The target is regulator of ribonuclease activity A from Shewanella sediminis.

Target sequence: MEYNTSELCDTYIDVVDVVEPMFSNYGGCNSFGGSISTIKCFEDNGLIAEALQQDGEGKVLLVDGGGSLRRALLDASIAQLAVDNKWEGIIIYGSVRDVDALEDLDIGIQALASIPVGADENSVGELEIPVNFGGVTFLPLDHVYADNTGIILSPEPLDME

Starting minibinder sequence: MPPSDEEYRRELLEEIEQYLRELGYPPHEIERIIKFFEKNFDKAESFLEQLKEEKRQGRGYRR

The predicted pose of the binder on its target:
């Protein structure tokens, strides 16, 4: 499914929240959307890997990395798990690595920056709670939509018509 | 005398609401968060502990 966040904003101006423009696309899909699962973690990607091993069809994983850019929360091997399990996309308030490999994957990936240093794998963090970044609070099961223009949040699914 | 389950739940949600205000969350988002925990109360205690830690570390609402 291809999404256009400018068109969605025009149609649903009274419904959507717009995330501050701080993200870049690192994945192979220029647009993506779905119902969110949330993670809050700090320089540790164990829960991210565990979540992405689950069935992701129709879903976007949304990660609050606590503001740290110092260790990448996503690499190519973990992103391949997401592709294999049909995740629509991954949004990371944090850093990624292996960006040349990520851009070849059939999945949407948006993040703040890239850094070659990997994260801890101790599975420290919290799943499925409200998280906050970019001037928006994200609840589990909200819907996000992203393209190269930006990221928007809606409590309800939106129609691309 | 221990509070009823409903009284305990109300008091915990009020404490979450207070911490969210102190951390700078907008009122509309606070309302959404409280409604979420009314339906998902099992995570409310851990969320409150997380808010307390964020406040202790001088962190707050992120723009």

All structures and outcomes below are computed predictions, plausible but not confirmed by measurement.

Step 1 gives the binder tryptophan in place of Phe36, glutamine in place of Lys43 and glutamine in place of Arg62, and is predicted to be tolerated, without gain. On helix 2, Trp36 covers target Pro130, Leu139 and Pro140, as phenylalanine does. On helix 3, Gln43 keeps a hydrogen bond to the target backbone at Leu127 and adds one at Glu128. In the binder's C-terminal loop, Gln62 retains arginine's backbone bonds and gains hydrogen bonds to target Tyr93 and Gly134. The added contacts bring no evident benefit, and the starting design remains the parent sequence, the running best on which edits are made.

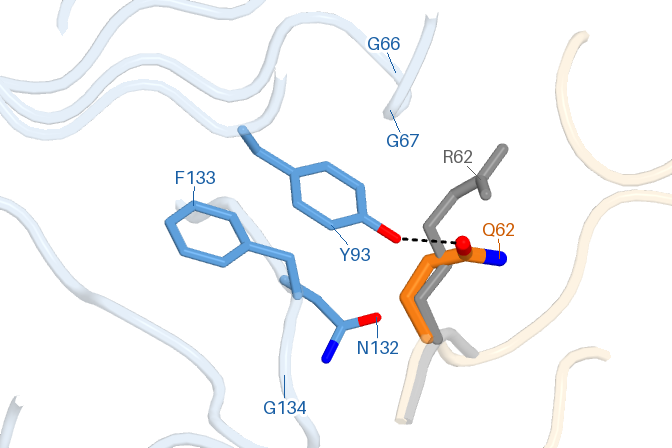
Glutamine (orange) in place of binder Arg62 (gray), with target residues including Tyr93, Asn132 and Gly134 in blue. Each close-up shows one of several predicted models, with close polar atoms joined by dashes; the text follows the consensus of the predictions, so the two can differ.

Step 2, with valine in place of Phe36, tyrosine in place of Ser46 and tyrosine in place of Arg63, performs about as well as the parent in silico. The smaller Val36 reaches only target Leu139. Tyr46 trades a hydrogen bond to target Glu126 for packing against Glu126 and Ile129, while position 63 still only grazes the target. Gains and losses may cancel, and no edit is kept.

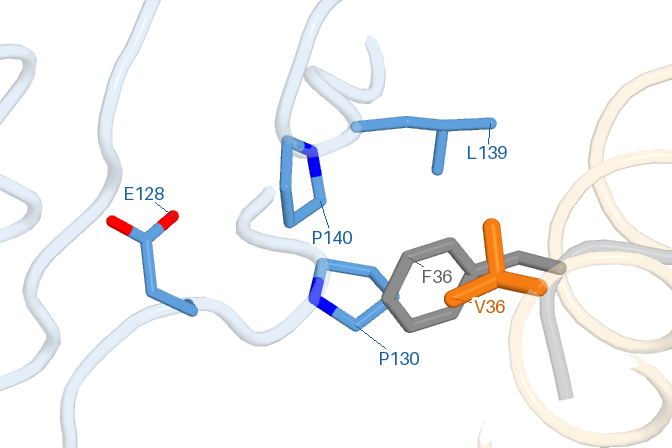
Valine in place of binder Phe36, with target Pro130, Leu139 and Pro140.

Step 3 puts aspartate in place of Gln50, alanine in place of Tyr61 and tyrosine in place of Arg62, giving a poorer predicted binder. Asp50 loses most of glutamine's contact with target Lys40. Positions 61 and 62 still meet target Asn132, but neither bonds to the backbone of target Gly135 any longer. A loosened terminal loop is a plausible cause, although no edit is isolated.

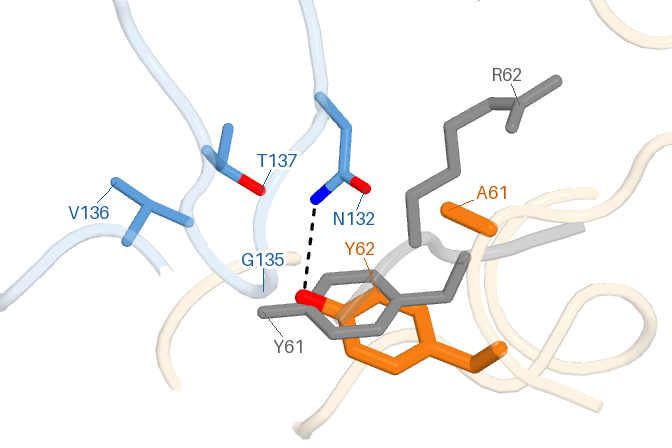
Alanine in place of binder Tyr61 and tyrosine in place of Arg62, with the old binder overlaid on the new pose near target Asn132 and Gly135.

Step 4 introduces glutamine in place of Ile33, leucine in place of Tyr61 and methionine in place of Arg63, and is expected to reduce affinity sharply. Gln33 still lies against target Pro130 and Thr137, but brings a polar amide to a hydrophobic contact. Leu61 keeps target Asn132 and loses Gly135, while the unedited binder Arg62 lets go of target Tyr93, Asn132 and Gly135. Both the added polarity and the disturbed loop may contribute.

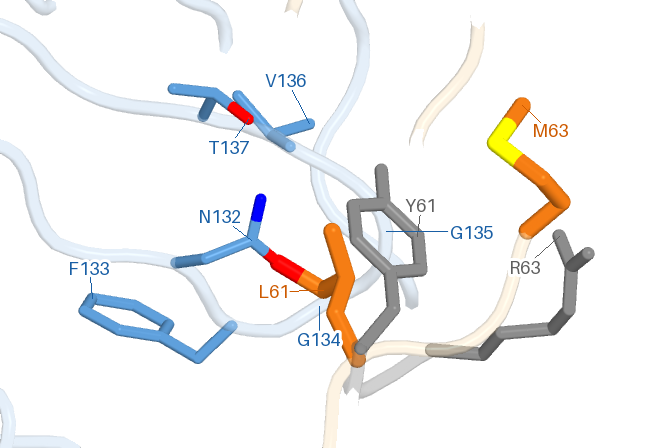
Leucine in place of binder Tyr61 and methionine in place of Arg63, beside target Asn132 through Thr137.

Step 5, tyrosine in place of Phe47, slightly outperforms the parent in silico. Either ring rests on target Ile129 and Pro130, so the contacts at this helix 3 position do not explain the gain. Tyr47 joins the parent sequence.

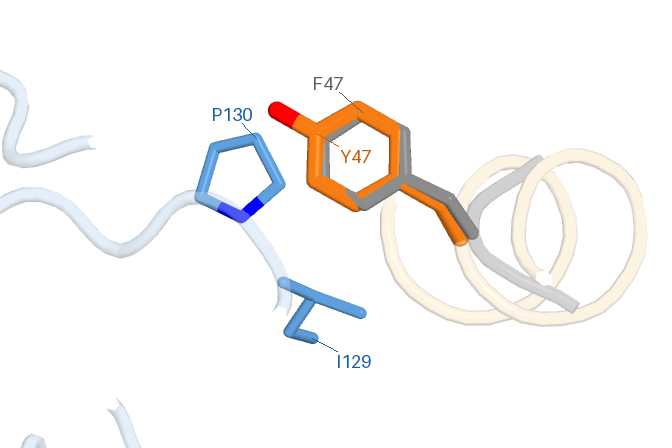
Tyrosine in place of binder Phe47, with target Ile129 and Pro130.

Step 6 combines leucine in place of Arg32, serine in place of Tyr61 and leucine in place of Arg62, and is predicted to be severely damaging. In the current parent, Arg32 and Arg62 form salt bridges with target Asp142 and Asp64, respectively, and Tyr61 lies across target Asn132 and Gly135. The variant cannot be placed reliably on the target, so its contacts are unknown. Removing both charges and the ring may leave too little to anchor it.

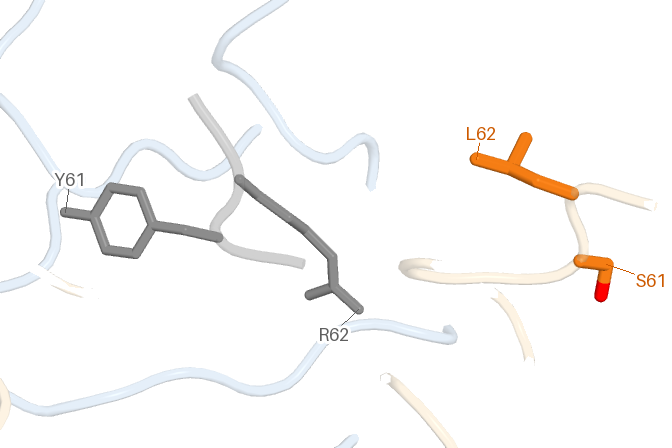
Serine in place of binder Tyr61 and leucine in place of Arg62, with the old binder overlaid on the new pose.

Step 7 uses tyrosine in place of Gln50 and underperforms in silico. Glutamine only brushes target Lys40 in this parent, whereas the ring presses against it. The salt bridge from binder Glu54 to that lysine disappears, as does packing between binder Arg62 and target Tyr93. The bulky ring may displace a more useful charge pair.

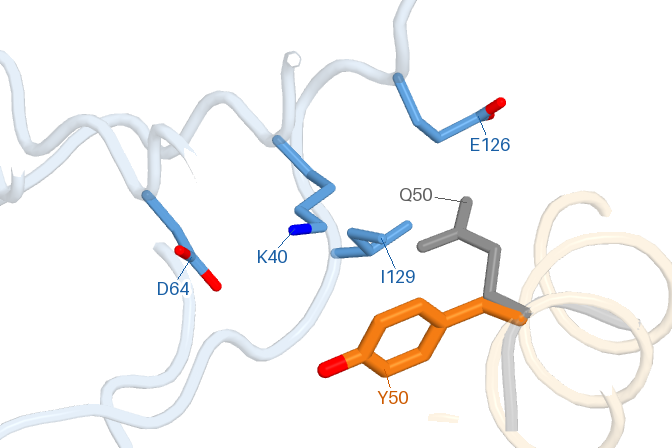
Tyrosine in place of binder Gln50, with target Lys40, Glu126 and Ile129.

Step 8, serine in place of Arg62, yields a poorer predicted binder. Serine keeps the backbone hydrogen bond to target Asn132 and adds a bond to Gly134, but gives up target Asp64, Tyr93 and Gly135. Since glutamine is tolerated here in step 1, short reach and lost backbone pairing seem likelier causes than lost charge alone.

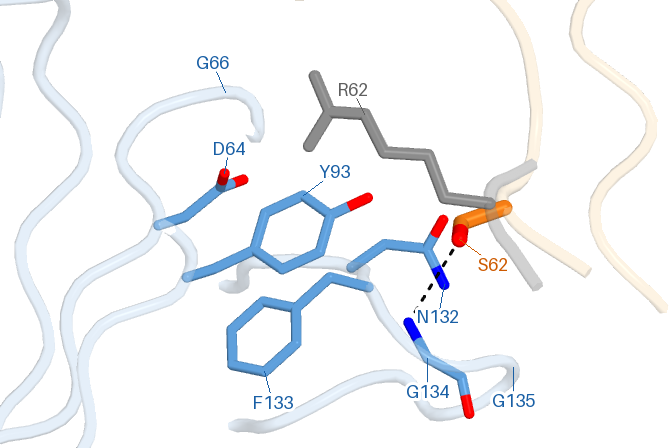
Serine in place of binder Arg62, with target Asp64, Tyr93 and Asn132 through Gly135.

Step 9 puts glutamate in place of Tyr25 and is expected to reduce affinity. This binder loop residue exchanges packing on target Asn132 for a hydrogen bond to target Thr137. Binder Glu29 loses its own bond to that threonine, and binder Tyr61 leaves target Gly135. The two carboxylates may be competing for one partner. The parent from step 5 stands.

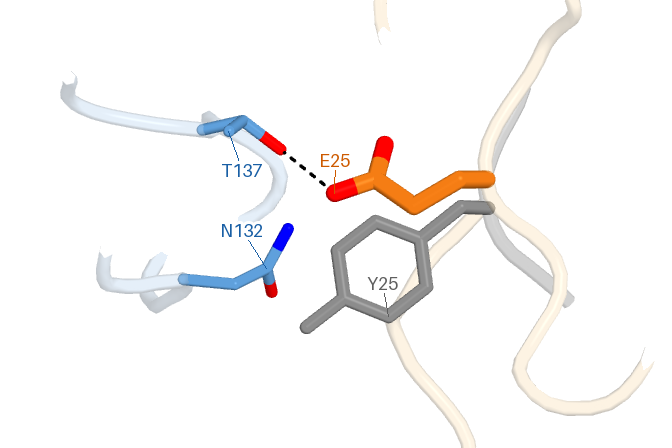
Glutamate in place of binder Tyr25, with target Asn132 and Thr137.

Step 10 brings tryptophan in place of Phe36, arginine in place of Glu53 and glutamine in place of Arg62, and is predicted to be slightly advantageous. Trp36 preserves the hydrophobic contacts, and neither residue at position 53 engages the target consistently. Gln62 forfeits the salt bridge to target Asp64, but bonds to target Tyr93 and Gly134, contacts Phe133 and removes a positive charge from beside target Lys40. Two of these edits also appear in the neutral step 1, on another parent and with another companion, so the source of the gain is uncertain. All three enter the parent sequence.

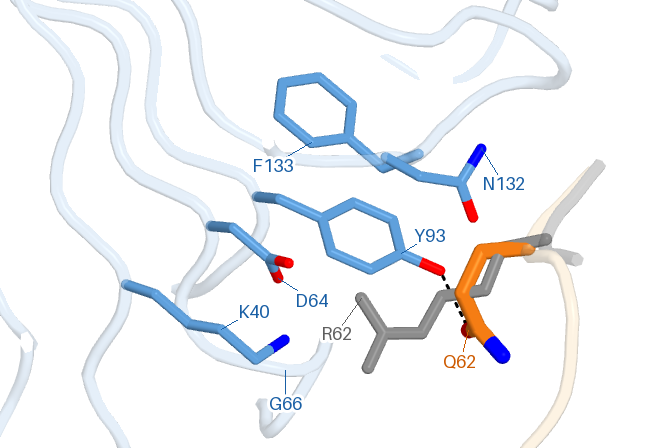
Glutamine in place of binder Arg62, with target Lys40, Asp64, Tyr93 and Phe133.

Step 11, with isoleucine in place of Trp36, tyrosine in place of Glu54 and leucine in place of Tyr61, is a far poorer predicted binder. It sits differently on the target. Ile36 retains only target Pro130, position 54 abandons its salt bridge with target Lys40 for contact with Asp17, and Leu61 moves to target Pro155 and Glu156. Losing several anchors together probably destabilizes the original arrangement.

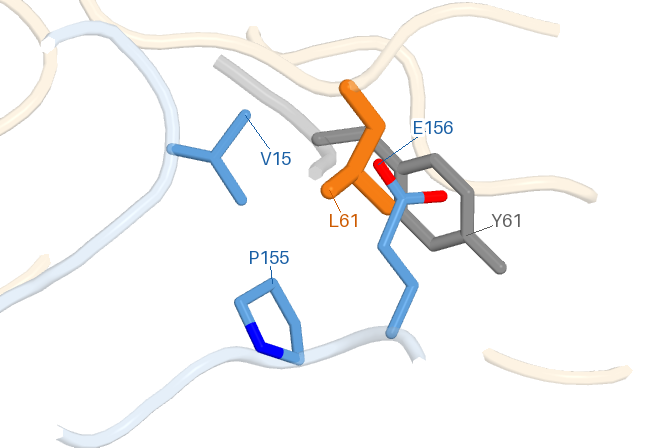
Leucine in place of binder Tyr61, with the old binder overlaid on the new pose near target Val15, Pro155 and Glu156.

Step 12 sets tyrosine in place of Gln50, glutamine in place of Tyr61 and asparagine in place of Arg63, and greatly underperforms in silico. Position 50 still meets target Lys40, but Gln61 and Asn63 find no lasting partners, forfeiting the ring's contacts and arginine's salt bridge to target Glu20. Binder Gln62 also loses its bonds to target Tyr93 and Asn132. Release of the loop probably adds to the cost of Tyr50 seen in step 7.

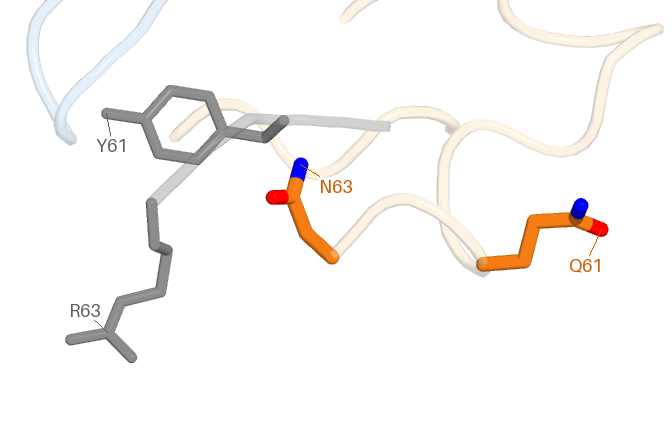
Glutamine in place of binder Tyr61 and asparagine in place of Arg63, with the old binder overlaid on the new pose.

Step 13 introduces aspartate in place of Glu29, serine in place of Gln50 and aspartate in place of Glu54, and is expected to enhance affinity. Asp29 keeps the hydrogen bond to target Thr137, Asp54 keeps the salt bridge to target Lys40, and Ser50 adds a hydrogen bond to that lysine. Binder Arg32 now reaches the backbone of target Thr137, and binder Arg53 pairs with target Glu126, although binder Lys43 leaves target Ile129. Shorter side chains may let the helices settle closer while sacrificing less flexibility on binding. The credit belongs to the set, which is carried forward.

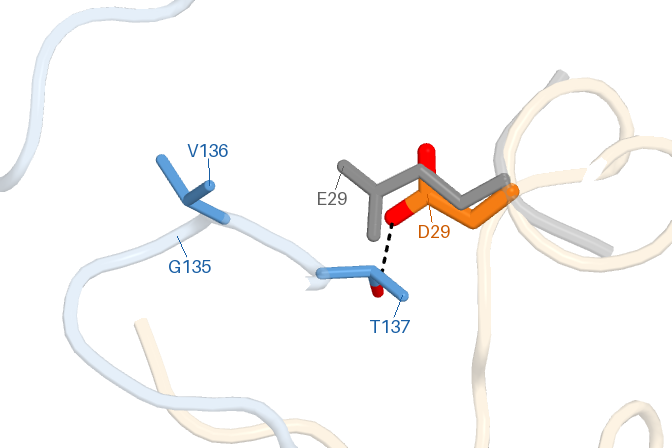
Aspartate in place of binder Glu29, with target Gly135, Val136 and Thr137.

Step 14, with tryptophan in place of Tyr25, leucine in place of Phe37 and isoleucine in place of Arg59, is predicted to be roughly neutral. Trp25 keeps target Asn132 and bonds to Thr137, while Leu37 falls short of target Pro130. Ile59 rests on target Phe42, shedding both arginine's salt bridge to target Asp64 and its likely repulsion from Lys40. These exchanges may balance, and the parent sequence is unchanged.

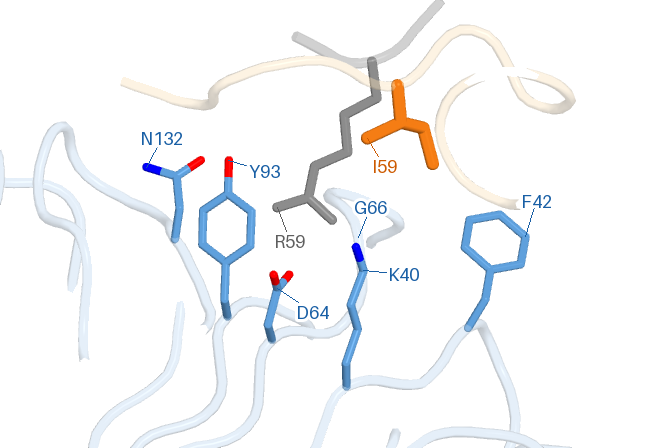
Isoleucine in place of binder Arg59, with target Lys40, Phe42 and Asp64.

The best design is that of step 13, a far better predicted binder than the start, with a confidently modelled interface. It carries Asp29, Trp36, Tyr47, Ser50, Arg53, Asp54 and Gln62.

Final sequence: MPPSDEEYRRELLEEIEQYLRELGYPPHDIERIIKWFEKNFDKAESYLESLKRDKRQGRGYQR

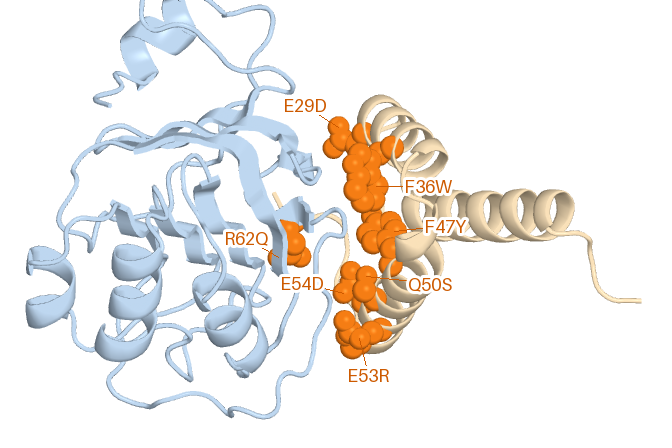
The final complex, with the target in pale blue, the binder in pale orange and side chains that differ from the start as orange spheres.

The predictions favor a binder whose terminal loop lies along target Asn132 to Gly135, with tyrosine at position 61 and a long polar residue, glutamine or arginine, at 62 to reach target Tyr93. They favor hydrophobic and aromatic side chains at binder positions 33, 36, 37 and 47, around target Pro130, and a ring at 25 against target Asn132. Short polar residues suit the flanking sites, with Asp29 facing target Thr137 and Ser50 and Asp54 facing target Lys40, while binder arginines at 32 and 53 complement target Asp142 and Glu126. They disfavor glutamate at 25, a bulky ring at 50 and serine at 62. Replacing binder Tyr61 also looks unwise: every variant lacking it underperforms in silico, although each carries other edits too.